# Residue replacements in a minibinder against a HicB family protein

The target is a bacterial protein of the HicB family. Its binding site combines an exposed strand and adjoining loop with a helical surface that carries both nonpolar and acidic side chains.

Target sequence: MKGLTYLAILEPSGEKSYSLRFPDMPGCYSDGKDLEDALKNAKDALELHYYGIVKDGEEVPESTGTVSQEEAEGCLVCPVTIYPDVVMEKYNNKKIKTNCTLPAWLKEIAENNHINYSQVLESAIKQKLGLNQ

Starting design, an 81-residue minibinder: MPLSRKERERVMRELAKEIIRRVREKLRKRGREEKVNVSIKDVEKVGDEYRFEAIIFTPKNDRIYKIISKLNEVEIIERDI

The two are predicted to dock like this:
């Protein structure tokens, strides 16, 4: 499994908080209320941004592995590693909340029979579209 | 007029800070505190305005927001992708 590593710049933004960005991944931003939170959010933000680049068919920027002294002044510089295969699996299979309604009589019967609405809906959509499970 | 690379990156950074601040404040007013990740693309200057696309993600709630807005008119739109 091949990882990609980008340097994150964590800029102090309050008493313990940080703003964060990636010099080699422009447009990828987040923050954190403390260092631990910022590091976790940096990974999440990089994964999301990577997913978006690949989904749009764009070329993934190459990591230089360096940050200028000027850009790093007063900041923490932290390497962040993501795994493309894991990222793509995570976001392609992410479940998103969907609201739906049922006739009252049907909802009651379904609940009495312990029907998992999400599972049934996903299966029915896949079947209608001819998609394999 | 196209922005230089340095200007584009600076504008995106400032937009991200403002978007994060506004989204977090809106969530806080509803009694929610969530981390906010922002991905900004296609920033251009049109007259005195900046136009951009941003994806805002709050992993705890598994929501993805897409914003197409001027700097002063950021609107949070909840939508599935």
């Amino acid at each position: 499994m091949k990882g990609l590593t980008y340097l994150a710049i964590l800029e102090p933004s309050g008493e313990k908080s940080y703003s964060l960005r990636f010099p080699d991944m422009p447009g990828c931003y987040s923050d954190g209320k403390d260092l631990e939170d910022a590091l976790k959010n940096a990974k999440d933000a990089l994964e999301l941004h990577y997913y978006g680049i690949v989904k749009d068919g764009e070329e993934v920027p190459e990591s230089t592995g360096t940050v200028s002294q000027e850009e790093a002044e007063g900041c923490l510089v932290c390497p962040v590693t993501i795994y493309p295969d894991v990222v793509m699996e995570k976001y392609n299979n992410k479940k998103i909340k969907t609201n739906c309604t049922l006739p009252a009589w049907l909802k009651e019967i379904a609940e009495n029979n312990h029907i998992n609405y999400s599972q049934v809906l996903e299966s029915a959509i896949k079947q209608k579209l001819g998609l394999n499970q | 007029m196209p922005l230089s690379r340095k200007e584009r990156e600076r504008v995106m950074r400032e937009l991200a800070k403002e978007i994060i601040r506004r989204v977090r404040e809106k969530l806080r007013k509803r009694g929610r505190e969530e981390k906010v990740n922002v991905s900004i693309k296609d920033v251009e200057k049109v007259g005195d305005e900046y136009r951009f696309e941003a994806i805002i993600f709050t992993p705890k709630n598994d929501r993805i927001y897409k914003i197409i807005s001027k700097l002063n008119e950021v609107e949070i739109i909840e939508r599935d992708i």

All structures and changes in binding described here come from computation, not experiment.

In the starting design, the binder's first strand pairs through its backbone with target Gly27 and Tyr29, and its first helix lies over the target segment from Pro26 to Asp31. The binder's sheet extends across the target helix bearing Leu48, His49 and Asp56, and reaches target Tyr91 and Lys94. Each trial is made on, and compared with, the working design, meaning the best design up to that point.

## The first strand and the helices

Trial 1 makes V36A/V38I, in the binder's first strand and the loop before it, and predicted binding is unchanged. Position 36 keeps its hydrogen bond to target Ser30, as does position 38 to target Tyr29. These bonds use the binder's backbone, which probably explains the tolerance of modest changes in side-chain size. The starting design remains the working design.

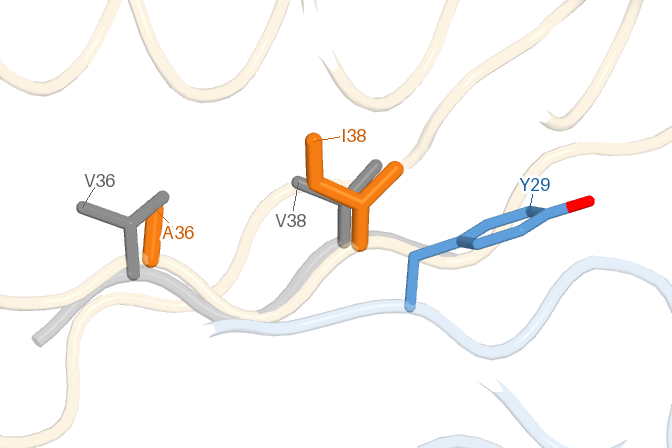
V36A/V38I beside target Tyr29, with old side chains in gray, new ones in orange and target residues in blue. Dashes in these pictures mark polar contacts in a single prediction; some don't hold up in repeat predictions, and the text doesn't count them.

In trial 2, R79L in the second helix is predicted to bind about as well as the working design. Neither arginine nor leucine makes a lasting contact with the target, and the replacement is not kept.

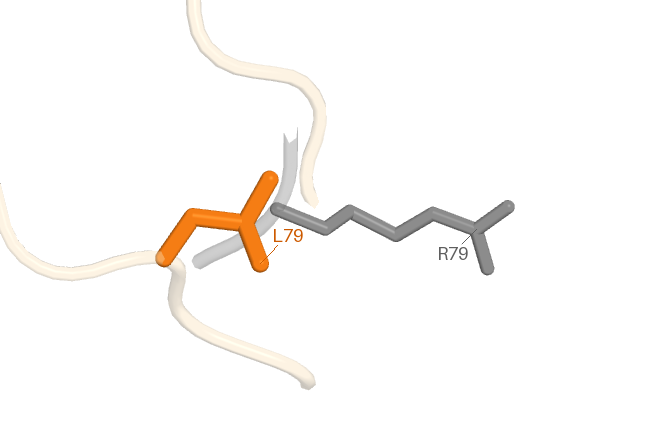
R79L, with no target residue near enough to be drawn.

Trial 3 combines A16Y/K41R/K45V/I76A and gives a better predicted binder. In the first helix, Tyr16 rests against target Tyr29 as alanine does, and adds a hydrogen bond to target Asp31. In the first strand, Lys41 offers only a salt bridge to target Asp56, whereas Arg41 pairs with target Asp56 and Glu58 and lies against His49 and Ile53. Its broad, charged tip appears well suited to this acidic patch. Binder positions 45 and 76 have no persistent target contact before or after.

The binder also shifts, losing among other contacts those of Ile20 and Val36 with target Ser30. No single replacement can be credited, and all four enter the working design.

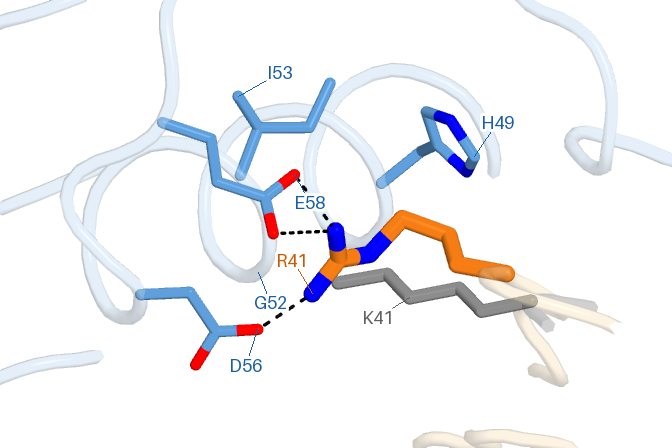
K41R among target His49, Gly52, Ile53, Asp56 and Glu58.

Trial 4, R13K in the first helix, leaves predicted binding much the same. Lysine keeps the packing against target Tyr29 and avoids arginine's close approach to the positive target Arg21. Relieving that apparent repulsion brings no evident benefit, so Arg13 stays.

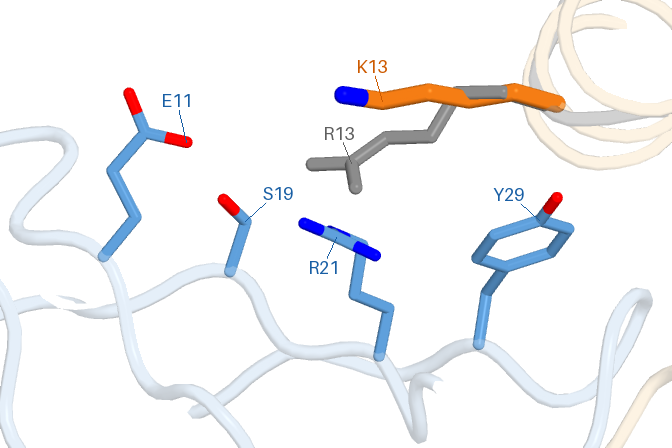
R13K with target Glu11, Ser19, Arg21 and Tyr29.

With R41H in trial 5, predicted binding is essentially unchanged. Histidine sits against target His49 and Gly52 but lacks the salt bridges to Asp56 and Glu58, and binder Tyr16 loses its hydrogen bond to target Asp31. Those salt bridges thus seem dispensable when the side chain still fits against the helix. The working design keeps Arg41.

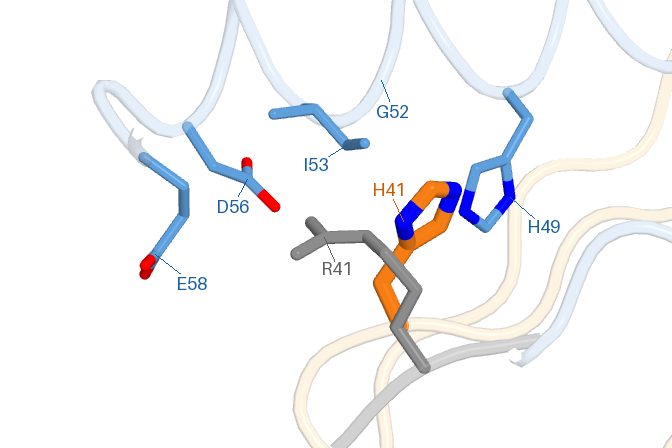
R41H with target His49, Gly52, Ile53, Asp56 and Glu58.

Trial 6 tests R41E, which is predicted to bind far worse and is discarded. The binder can no longer be placed reliably on the target, so there are no new contacts to interpret. A likely cause is repulsion between glutamate and target Asp56 and Glu58: this patch accepts a positive or largely neutral residue, but apparently not a negative one.

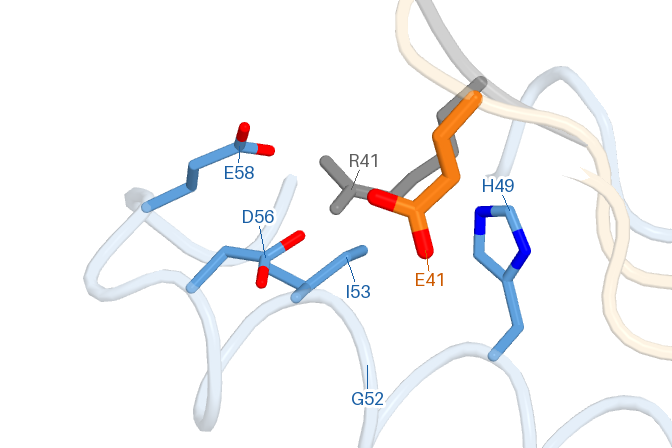
R41E with target His49, Gly52, Ile53, Asp56 and Glu58.

## The first helix and the sheet

Trial 7 places R24F in the first helix, and the result is expected to be a much weaker binder. Arg24 forms a salt bridge with target Asp31, while phenylalanine finds no stable partner. Farther away, binder Ile64 loses its contact with target Tyr51. An aromatic ring may be a poor match for this polar, acidic edge of the site, and Arg24 is retained.

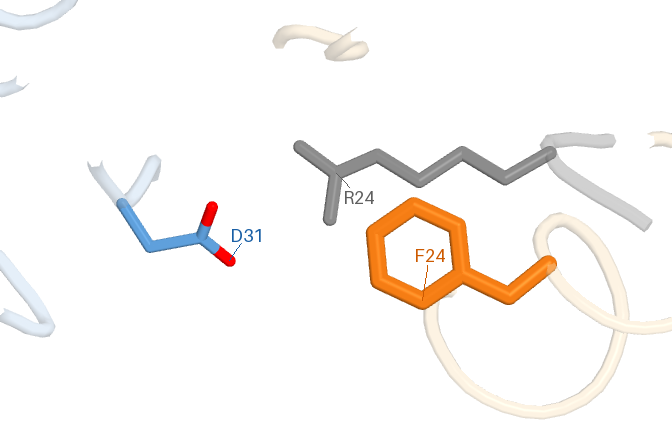
R24F near target Asp31.

In trial 8, R63Y in the fourth strand reduces predicted binding. Arg63 only grazes target Lys95, and tyrosine makes no regular contact, so direct interactions explain little. The cost may be indirect, since binder Ile55 loses contact with target Gly52, and binder Ile64 with target Tyr51 and Tyr91. The replacement is dropped.

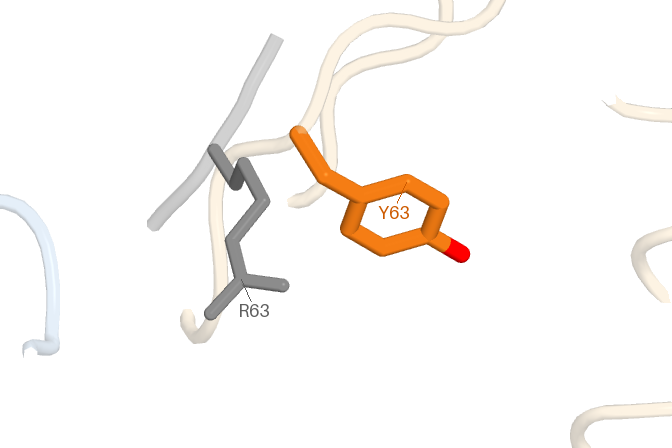
R63Y, with the old binder laid onto the new pose and no target residue near enough to be drawn.

Trial 9, R24K, gives an equally good predicted binder, although lysine does not hold the salt bridge to target Asp31. Loss of that bridge alone is therefore unlikely to explain the phenylalanine result. A flexible, positively charged side chain may be enough here, even without a fixed partner. The working design keeps arginine.

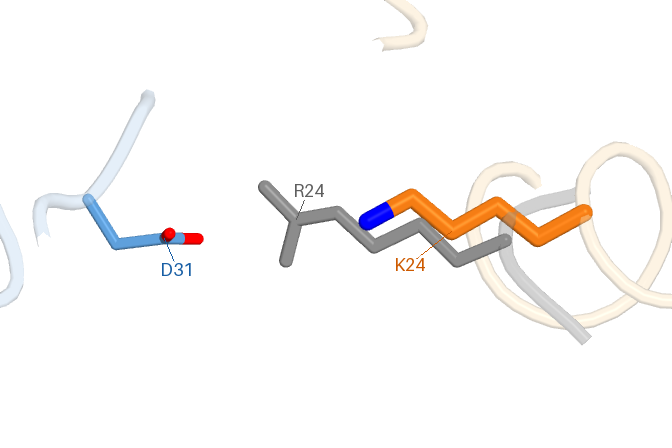
R24K near target Asp31.

Trial 10 introduces I40E in the first strand and yields a poorer predicted binder. The backbone hydrogen bond to target Gly27 survives, and glutamate also presses against that residue, but the binder shifts. Its Met12 loses contact with target Pro26, Arg13 trades packing on target Tyr29 for Arg21, and Tyr16 gives up its bond to target Asp31 while reaching Ser19 and Leu20. The nonpolar isoleucine may help keep the strand and helix seated together, and it stays.

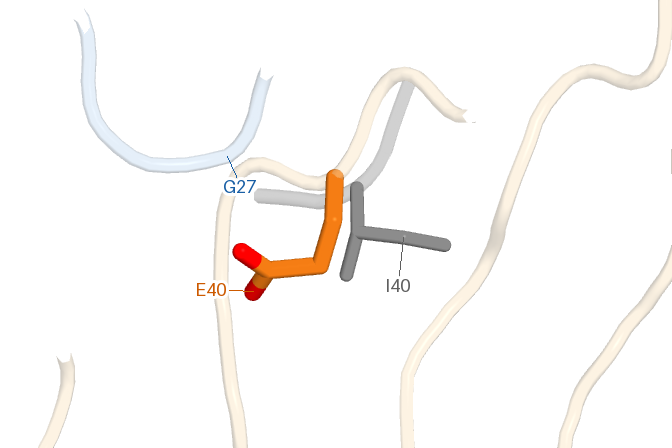
I40E beside target Gly27.

## The sheet against the target helix

In trial 11, I55L in the third strand improves predicted binding. Isoleucine touches target Leu48 and Gly52, while leucine touches only Leu48. Binder Ile64 now reaches Leu48 too, and Tyr16 loses its hydrogen bond to target Asp31. Moving the side-chain branch away from the backbone may let the sheet fit better around Leu48, although the contacts do not settle this. Leu55 is carried forward.

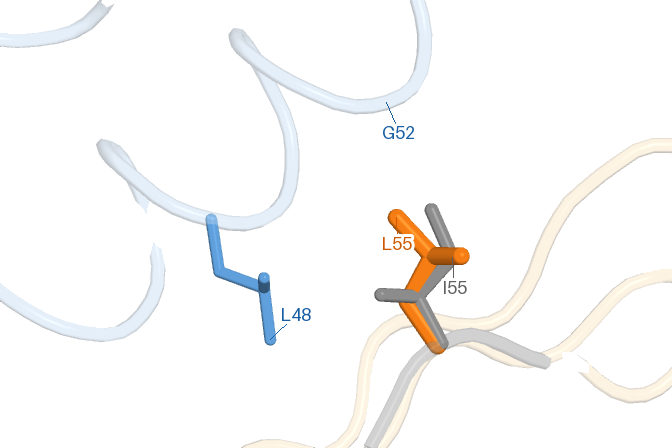
I55L with target Leu48 and Gly52.

Trial 12 makes N37L in the first strand, and the design is expected to be a stronger binder. In the working design, Asn37 only brushes target Asp44, Ala45 and Leu48, whereas leucine settles against Asp44 and Leu48. A nonpolar side chain plausibly covers this face of the helix better than an amide. The fourth strand also adjusts: Ile64 leaves target Leu48 for Lys94 and forms a backbone hydrogen bond with Lys95, while binder Tyr65 meets target Lys97. Leu37 joins the working design.

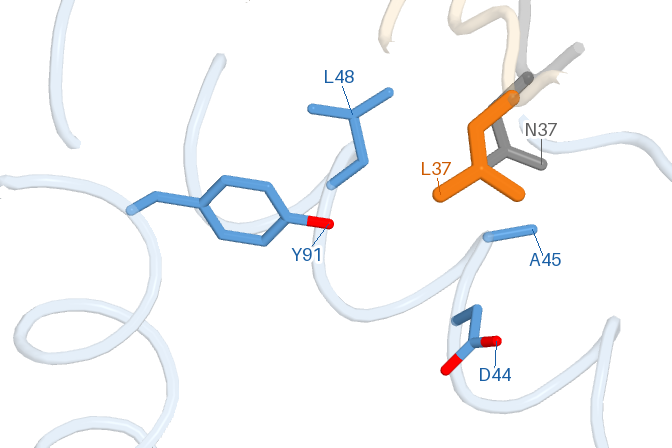
N37L with target Asp44, Ala45, Leu48 and Tyr91.

Trial 13 combines R41N/R63K/I64A/K66E, and predicted binding is greatly reduced. The short Asn41 scarcely reaches the helix, giving up arginine's packing and salt bridges. In the fourth strand, Ala64 lacks isoleucine's contacts with target Tyr51, Tyr91, Lys94 and Lys95, and Glu66 lacks lysine's salt bridge to target Asp56. Position 63 loses only glancing contacts. Lost packing and a poorer charge match could both contribute, but their shares cannot be separated. None of the four is kept.

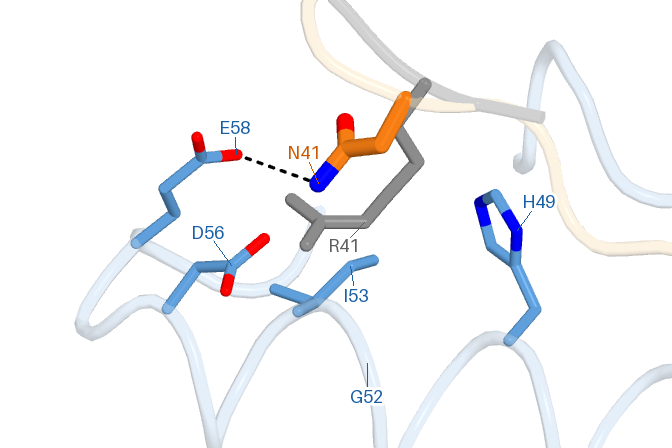
R41N with target His49, Gly52, Ile53, Asp56 and Glu58.

## The surfaces around target Tyr29 and Tyr91, and the binder's tail

Trial 14, Y16N in the first helix, is predicted to bind worse. Asparagine still touches target Tyr29 and adds a hydrogen bond to the backbone of target Gly27, while binder Lys35 switches its salt bridge from target Asp37 to Asp44. The contacts give no clear cause, though the small amide may cover Tyr29 less well than a ring does. Tyr16 is retained.

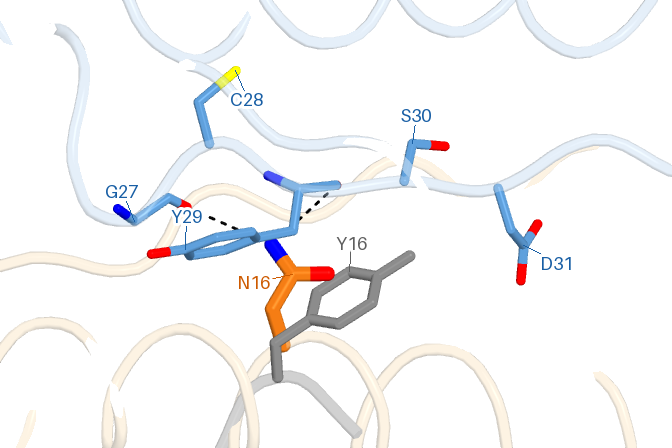
Y16N with target Gly27, Cys28, Tyr29, Ser30 and Asp31.

Trial 15 makes M12Q/S39Q/L55H/D62Q, producing a far poorer predicted binder. Gln12 keeps methionine's contact with target Tyr29 but not those with Pro26 and Gly27. His55 loses target Leu48, and Gln62 loses the packing and salt bridge with target Lys94. Gln39 stays against target Leu48 and His49, but its hydrogen bond goes to the Leu48 backbone instead of His49. Binder Arg41 also lifts off target His49 and Ile53. Reduced nonpolar packing is a plausible cause, although no one replacement can be blamed, and the set is discarded.

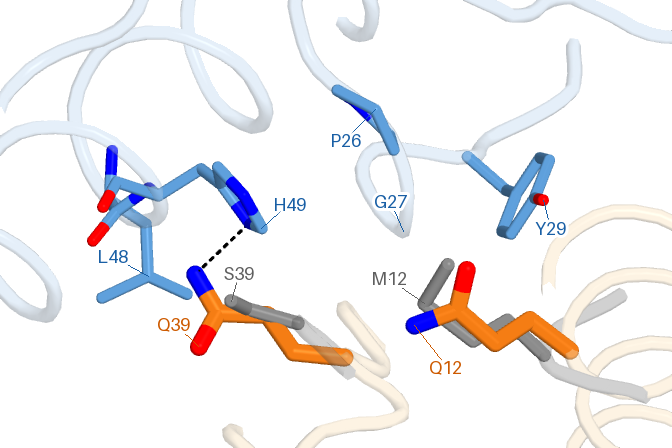
M12Q/S39Q with target Pro26, Gly27, Tyr29, Leu48 and His49.

In trial 16, I81L at the binder's C terminus has no appreciable effect on predicted binding. Neither residue engages the target, and binder Phe57 loses its contact with target Leu48 at no evident cost. The working design stays as it is.

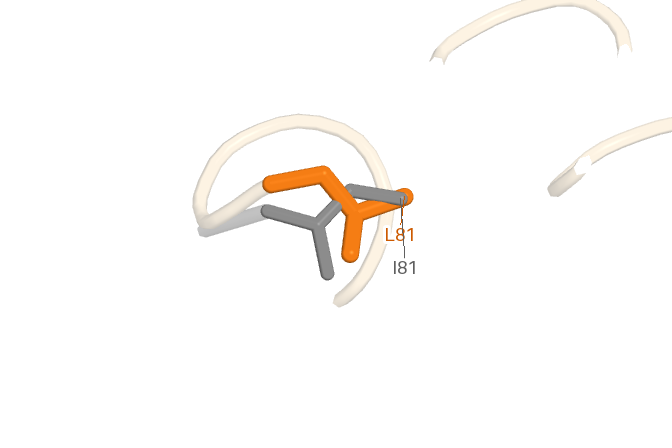
I81L, with no target residue near enough to be drawn.

Trial 17 pairs F57K/D62L, in the third and fourth strands, and the design is predicted to bind better. Lys57 keeps phenylalanine's contacts with target Leu48 and Tyr91, presumably through its hydrocarbon stem, but not the contact with Lys94. Leu62 exchanges aspartate's packing and salt bridge at target Lys94 for packing against Tyr51 and Tyr91, which binder Ile64 vacates. Binder Leu37 also gains target Ala45, and Glu53 forms a salt bridge with target Lys55. Leucine against these aromatic rings is a reasonable source of the gain, but neither replacement is tested alone. Both are kept.

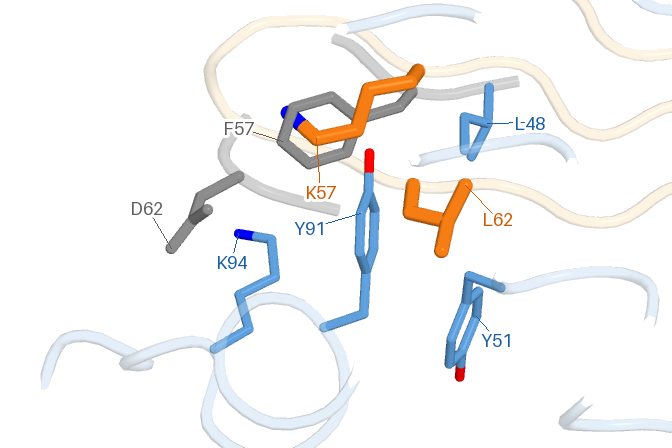
F57K/D62L with target Leu48, Tyr51, Tyr91 and Lys94.

## The whole interface

The best design carries A16Y/N37L/K41R/K45V/I55L/F57K/D62L/I76A, from trials 3, 11, 12 and 17. It is a far better predicted binder than the starting design, and its interface is modelled with confidence.

Final design: MPLSRKERERVMRELYKEIIRRVREKLRKRGREEKVLVSIRDVEVVGDEYRFEALIKTPKNLRIYKIISKLNEVEAIERDI

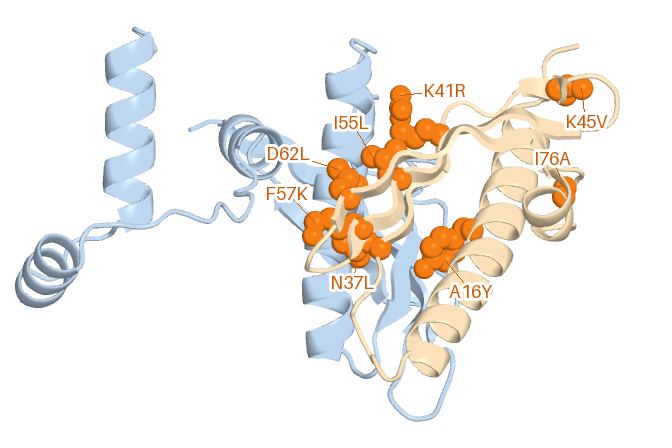
The final complex, with the target in pale blue, the binder in pale orange and side chains that differ from the start as orange spheres.

The predictions favor a binder that pairs a strand with the target backbone at Gly27 and covers the neighboring helical surface with nonpolar side chains. Leucines at binder positions 37 and 55, around target Ala45 and Leu48, each help as single replacements. Leu62 against target Tyr51 and Tyr91 is favored together with Lys57. Over target Pro26 to Tyr29, the best design uses Met12 and Tyr16, with tyrosine preferred to asparagine. Support for Met12, Ser39 and Ile64 is less direct, because they are changed only in groups.

Near the target's acidic residues, the predictions favor arginine or lysine at binder position 24 and arginine or histidine at position 41. They argue against glutamate at 40 or 41, phenylalanine at 24 and tyrosine at 63, and against combinations that shorten nonpolar interface side chains or make them polar. Overall, nonpolar fit and compatible charge appear to matter more for predicted binding than any individual salt bridge or side-chain hydrogen bond.